Antibody Fv variants against a phosphocarrier protein

The target was a phosphocarrier protein from Bacillales: MMELTSPCKIPQKIDLTKVLRFVETADQFNSYIVIETNDTTINAKSVLGMCMLASGFINGPALLRTYGADADLALEQLKKLFAEGFGVDSEADQGH

The starting antibody Fv, numbered sequentially along each chain, was: VH: QITLKESGPTLVKPTQTLTLTCTFSGFSFSDVFFEISWIRQPPGKALEWLASIIASDRKHYNPSLKSRLTVTKDTSKNQVVLTMTNMDPVDTATYYCARVFDQTISYWGQGTLVTVSS VL: DIQMTQSPSSLSTSVGDRVTITCRASQDVSGELAWYQQKPGKAPKLLIYDAKNLQSGVASRFSGSGSGTDFTFTISSLQPEDVATYFCQQSYSRPWTFGQGTKLEIK

All structures and binding effects were predicted from computer models, not measured.

Consider first D to R at heavy position 102, in CDR-H3. Predicted affinity fell far below that of the start. The aspartate had hydrogen-bonded to target S46 and the backbone of V47, and rested against S46 and L48. With arginine, the antibody could not be placed reliably, perhaps because a long, positive side chain did not fit this target loop. The start remained the running best.

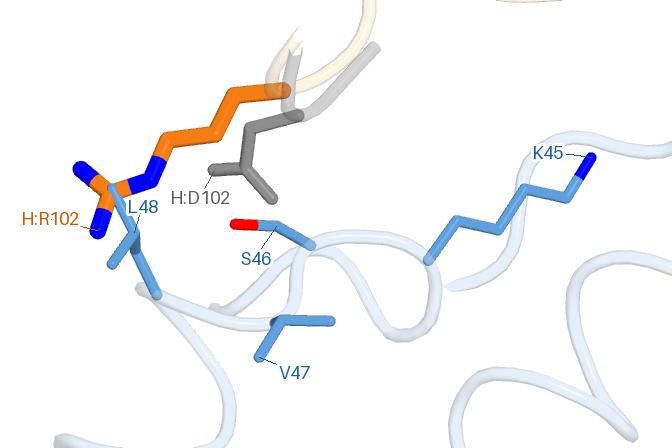
Heavy D to R at position 102, overlaid on the earlier pose, with the old side chain gray, the new one orange and target K45 to L48 blue. Here and below, any dashes link polar atoms that lie close in one sampled model; the text goes by what most predictions agree on, which may be fewer bonds.

The candidate with E to R at heavy position 35, in CDR-H1, was expected to bind more avidly than the running best. The glutamate had sat near target D27, acid beside acid, whereas arginine formed a salt bridge with it. Turning repulsion into attraction probably explained the gain, and light R94 also picked up a hydrogen bond to target N30. This became the running best.

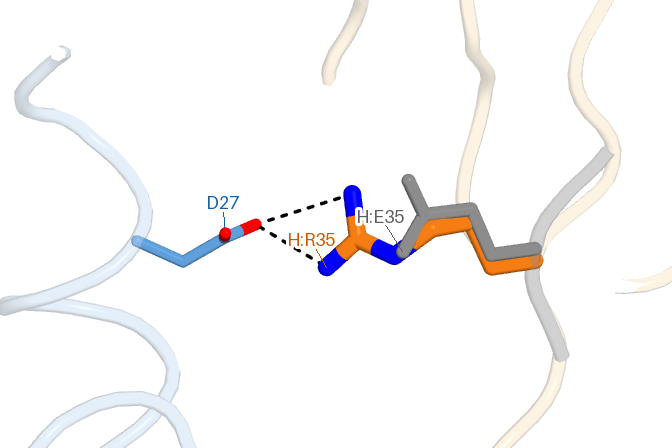
Heavy E to R at position 35, beside target D27.

For D to Y at heavy position 102, computed affinity was far lower. The aspartate had been hydrogen-bonding to target S46 and the backbone of V47 and L48. Tyrosine gave no dependable binding arrangement, suggesting that a bulky ring could not take over that role. The aspartate stayed.

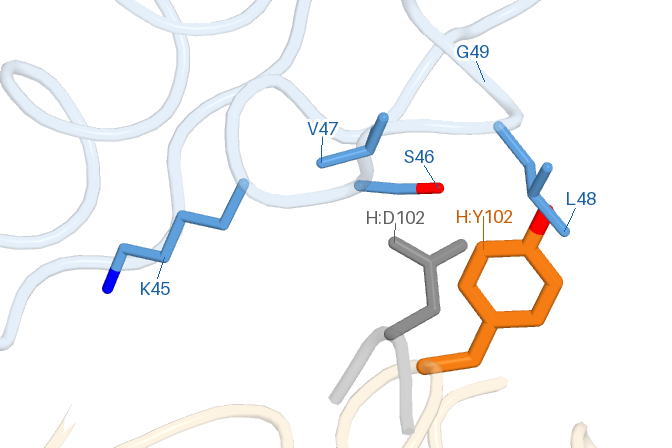
Heavy D to Y at position 102, overlaid on the earlier pose, with target K45 to G49.

Take R to N at heavy position 58, in CDR-H2. Predicted affinity was neither raised nor lowered. In the running best, arginine lay against E24 and Q28 on a target helix, while asparagine hydrogen-bonded to the backbone of E24. The trade appeared roughly even, and it was not adopted.

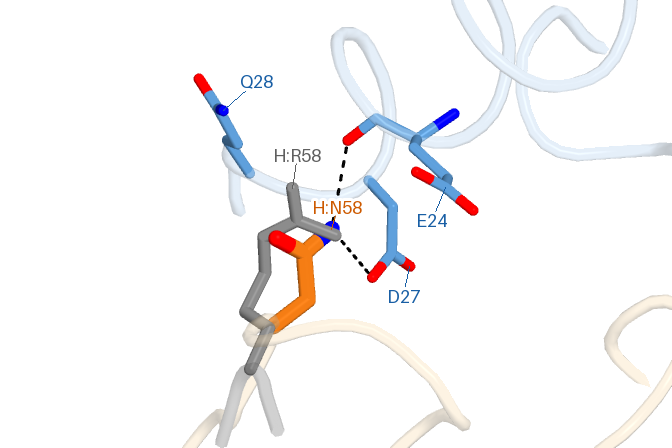
Heavy R to N at position 58, near target E24, D27 and Q28.

With R to I at light position 94, in CDR-L3, the antibody was expected to bind far less avidly. Although close to the positive target K45, arginine had made a salt bridge with target D27 and hydrogen bonds to N30 and the backbone of D27, F29 and N30. Isoleucine only grazed N30. New contacts from light S30 and E32 to target Y32 apparently could not replace that polar network, so arginine was kept.

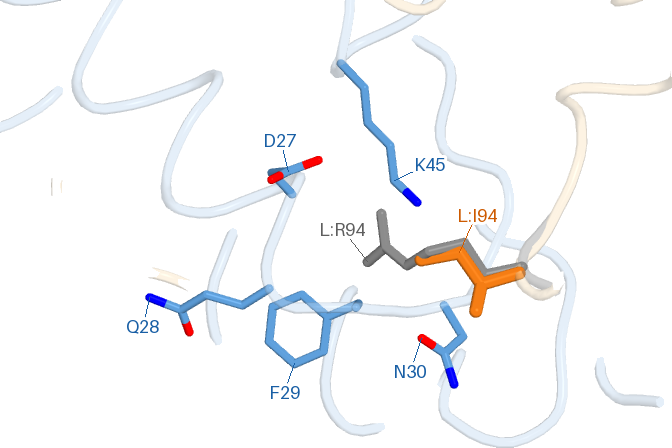
Light R to I at position 94, with target D27 to N30 and K45.

For D to M at heavy position 102, modelled affinity was far lower than for the running best, and the mutation was dropped. No trustworthy complex emerged. Methionine is flexible but lacks the carboxylate that suited target S46 and the neighboring backbone, so flexibility alone seemed insufficient.

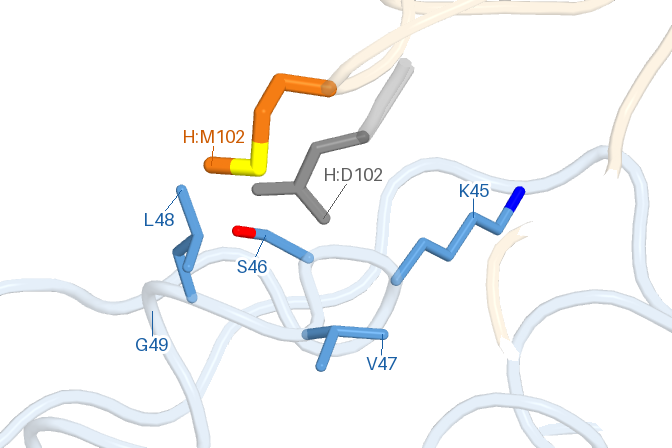
Heavy D to M at position 102, overlaid on the earlier pose, with target K45 to G49.

Consider S to I at light position 93, in CDR-L3. Predicted affinity was raised. Serine had only brushed target N30 and Y32, whereas isoleucine settled against Y67 on a target strand. A larger nonpolar side chain probably made better use of that aromatic surface. It joined heavy R35 in the running best.

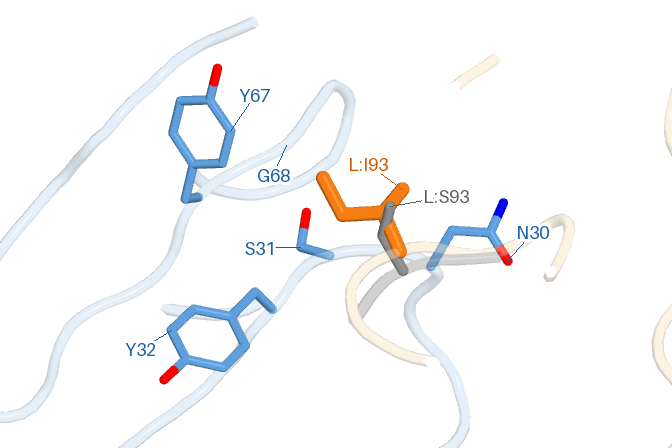
Light S to I at position 93, near target N30, Y32 and Y67.

The candidate with I to T at heavy position 54, in CDR-H2, was expected to bind much as the running best did. Isoleucine had leaned on target E24, and threonine scarcely reached target D27. The lost packing seemed to matter little, and the running best was unchanged.

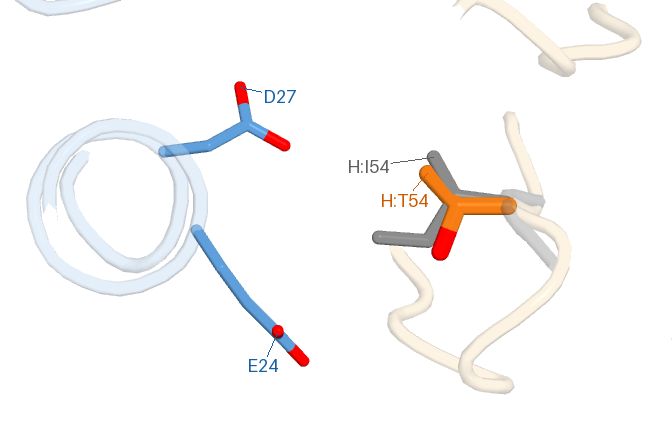
Heavy I to T at position 54, beside target E24 and D27.

For D to H at heavy position 102, computed affinity was far lower. Histidine can form hydrogen bonds, yet it too left the antibody without a reliable placement. The target loop from S46 to L48 seemed to require a short, negatively charged acceptor, and the aspartate was retained.

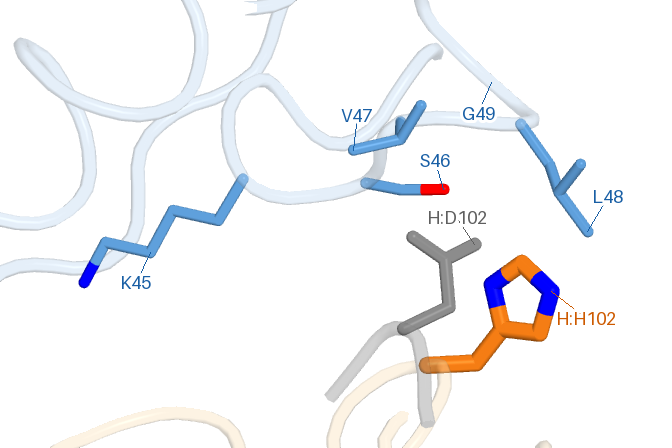
Heavy D to H at position 102, overlaid on the earlier pose, with target K45 to G49.

Now take R to N at light position 94. Predicted affinity was lowered. Asparagine preserved the contacts with target N30 but lost those with D27 and F29. Elsewhere, heavy Q103 lost its hydrogen bond to the target K45 backbone, and light I93 shifted from target Y67 to Y32. Holding on to N30 may explain why asparagine cost less than isoleucine had, but arginine stayed.

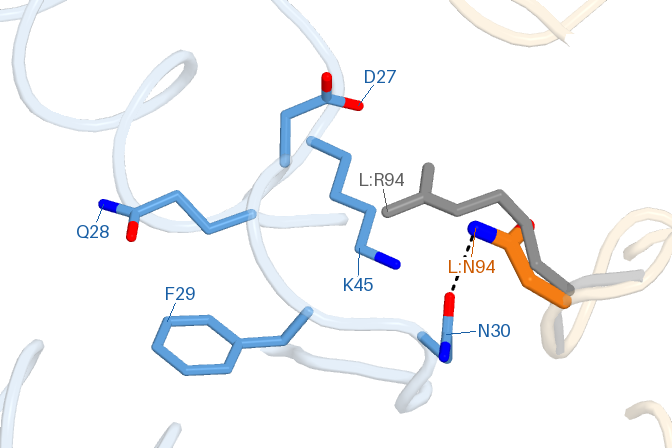
Light R to N at position 94, with target D27 to N30 and K45.

With Y to A at light position 92, in CDR-L3, the antibody was expected to bind more avidly. The tyrosine had lain against target Y32 and Y67, and alanine reached only Y32. However, light Q27 now met target Y67, while light S30 gained packing and light E32 a hydrogen bond with target Y32. Removing the ring may have let CDR-L1 settle closer. The mutation was carried forward.

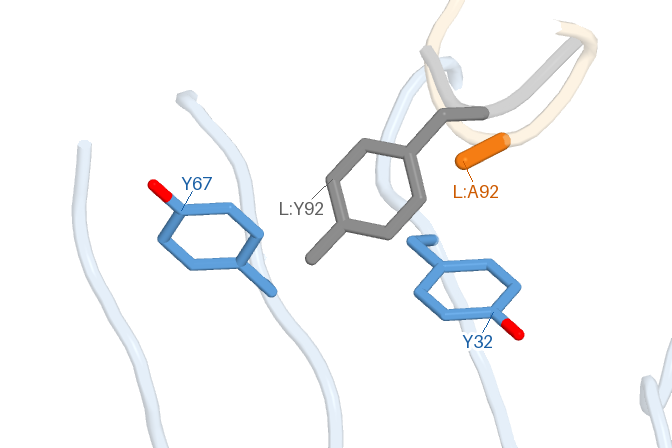
Light Y to A at position 92, beside target Y32 and Y67.

For E to K at light position 32, in CDR-L1, modelled affinity was far lower. Glutamate had both packed against and hydrogen-bonded to Y32 and N43 on the target strands, while lysine made only glancing contact with N43. The lost contact, the reversed charge or both could have been responsible. Glutamate was kept.

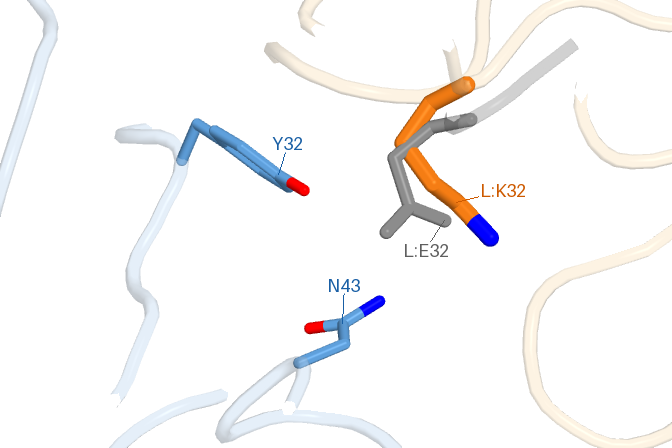
Light E to K at position 32, near target Y32 and N43.

Consider R to N at heavy position 58 again, now on the updated running best. Predicted affinity hardly moved. Here arginine had a salt bridge with target E24, a hydrogen bond to its backbone, and packing against E24 and Q28. Asparagine hydrogen-bonded to E24, and heavy H60 gained a hydrogen bond to target D27, which perhaps compensated. The mutation was set aside.

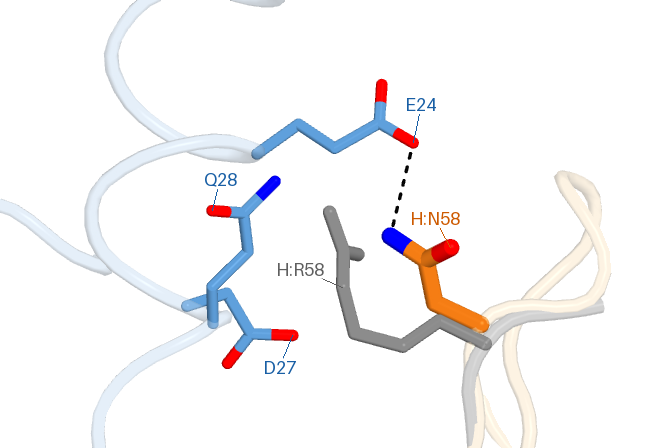
Heavy R to N at position 58, with target E24, D27 and Q28.

The candidate with R to I at heavy position 58 was expected to bind about as avidly as the running best. Isoleucine still rested on target E24, without the polar bonds, and light Q27 lost its packing against target Y67. The salt bridge at this position therefore looked dispensable, though the running best kept its arginine.

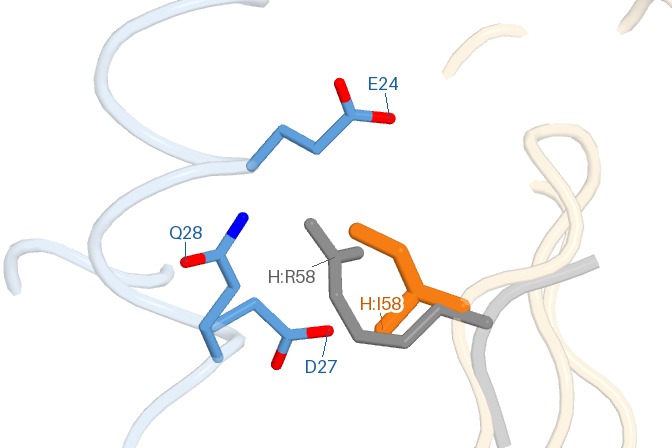
Heavy R to I at position 58, with target E24, D27 and Q28.

For E to M at light position 32, computed affinity was similar. Methionine gave up the hydrogen bonds but stayed packed against target Y32 and N43. Meanwhile, target D27 gained a salt bridge from heavy R58 and a hydrogen bond from heavy Q103, and heavy D102 gained packing against target V47. Set beside lysine, this suggested that a negative charge was optional if the packing survived. The candidate was not adopted.

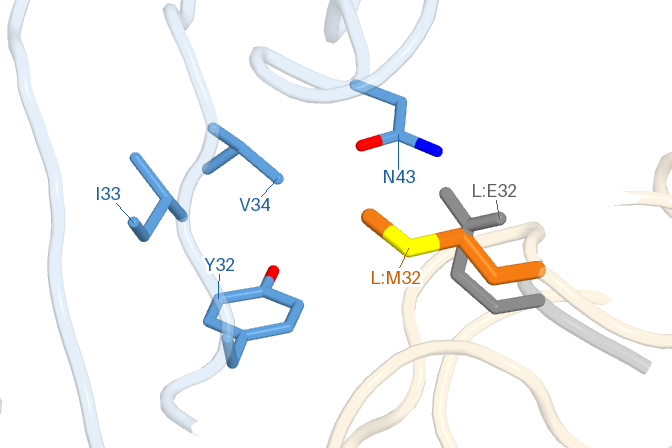
Light E to M at position 32, near target Y32 to V34 and N43.

Take F to L at heavy position 101, in CDR-H3. Predicted affinity was lowered. Phenylalanine had pressed against target L48, whereas leucine found no lasting contact, and heavy D102 lost its hydrogen bond to the L48 backbone. The ring probably both covered a hydrophobic side chain and steadied its own neighbor, and it was retained.

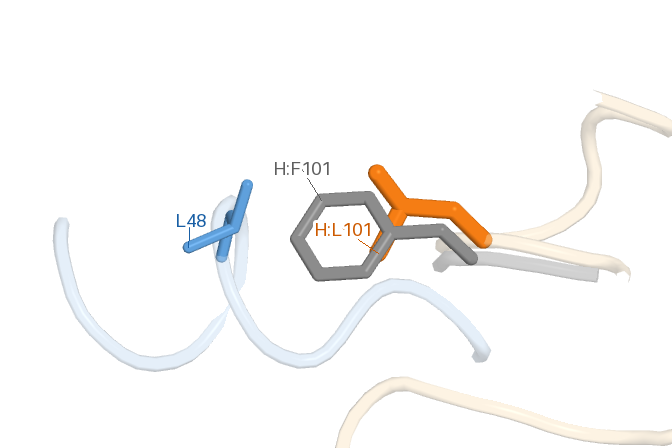
Heavy F to L at position 101, beside target L48.

The best design overall combined E to R at heavy position 35, Y to A at light position 92 and S to I at light position 93. It had a confidently modelled interface and was predicted to bind far better than the start: VH: QITLKESGPTLVKPTQTLTLTCTFSGFSFSDVFFRISWIRQPPGKALEWLASIIASDRKHYNPSLKSRLTVTKDTSKNQVVLTMTNMDPVDTATYYCARVFDQTISYWGQGTLVTVSS VL: DIQMTQSPSSLSTSVGDRVTITCRASQDVSGELAWYQQKPGKAPKLLIYDAKNLQSGVASRFSGSGSGTDFTFTISSLQPEDVATYFCQQSAIRPWTFGQGTKLEIK

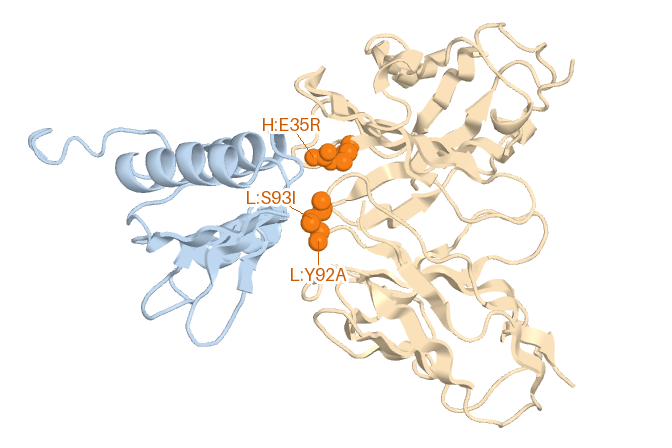
The whole final complex, with the target pale blue, the binder pale orange and side chains that differ from the start as orange spheres.

So what did this target want? The predictions favored aspartate at heavy 102 against the target loop from S46 to L48, with phenylalanine beside it at heavy 101. They favored arginine at heavy 35 and light 94, both pairing with target D27, the latter also bonding to the nearby backbone. Around target Y32 and Y67, they preferred a small side chain at light 92 and a larger nonpolar one at light 93. At light 32, either glutamate or methionine maintained packing on target Y32 and N43, and heavy 54 and 58 tolerated the mutations tried. The predictions argued against replacing heavy D102 or light R94, shrinking heavy F101, leaving an acid at heavy 35, or putting lysine at light 32.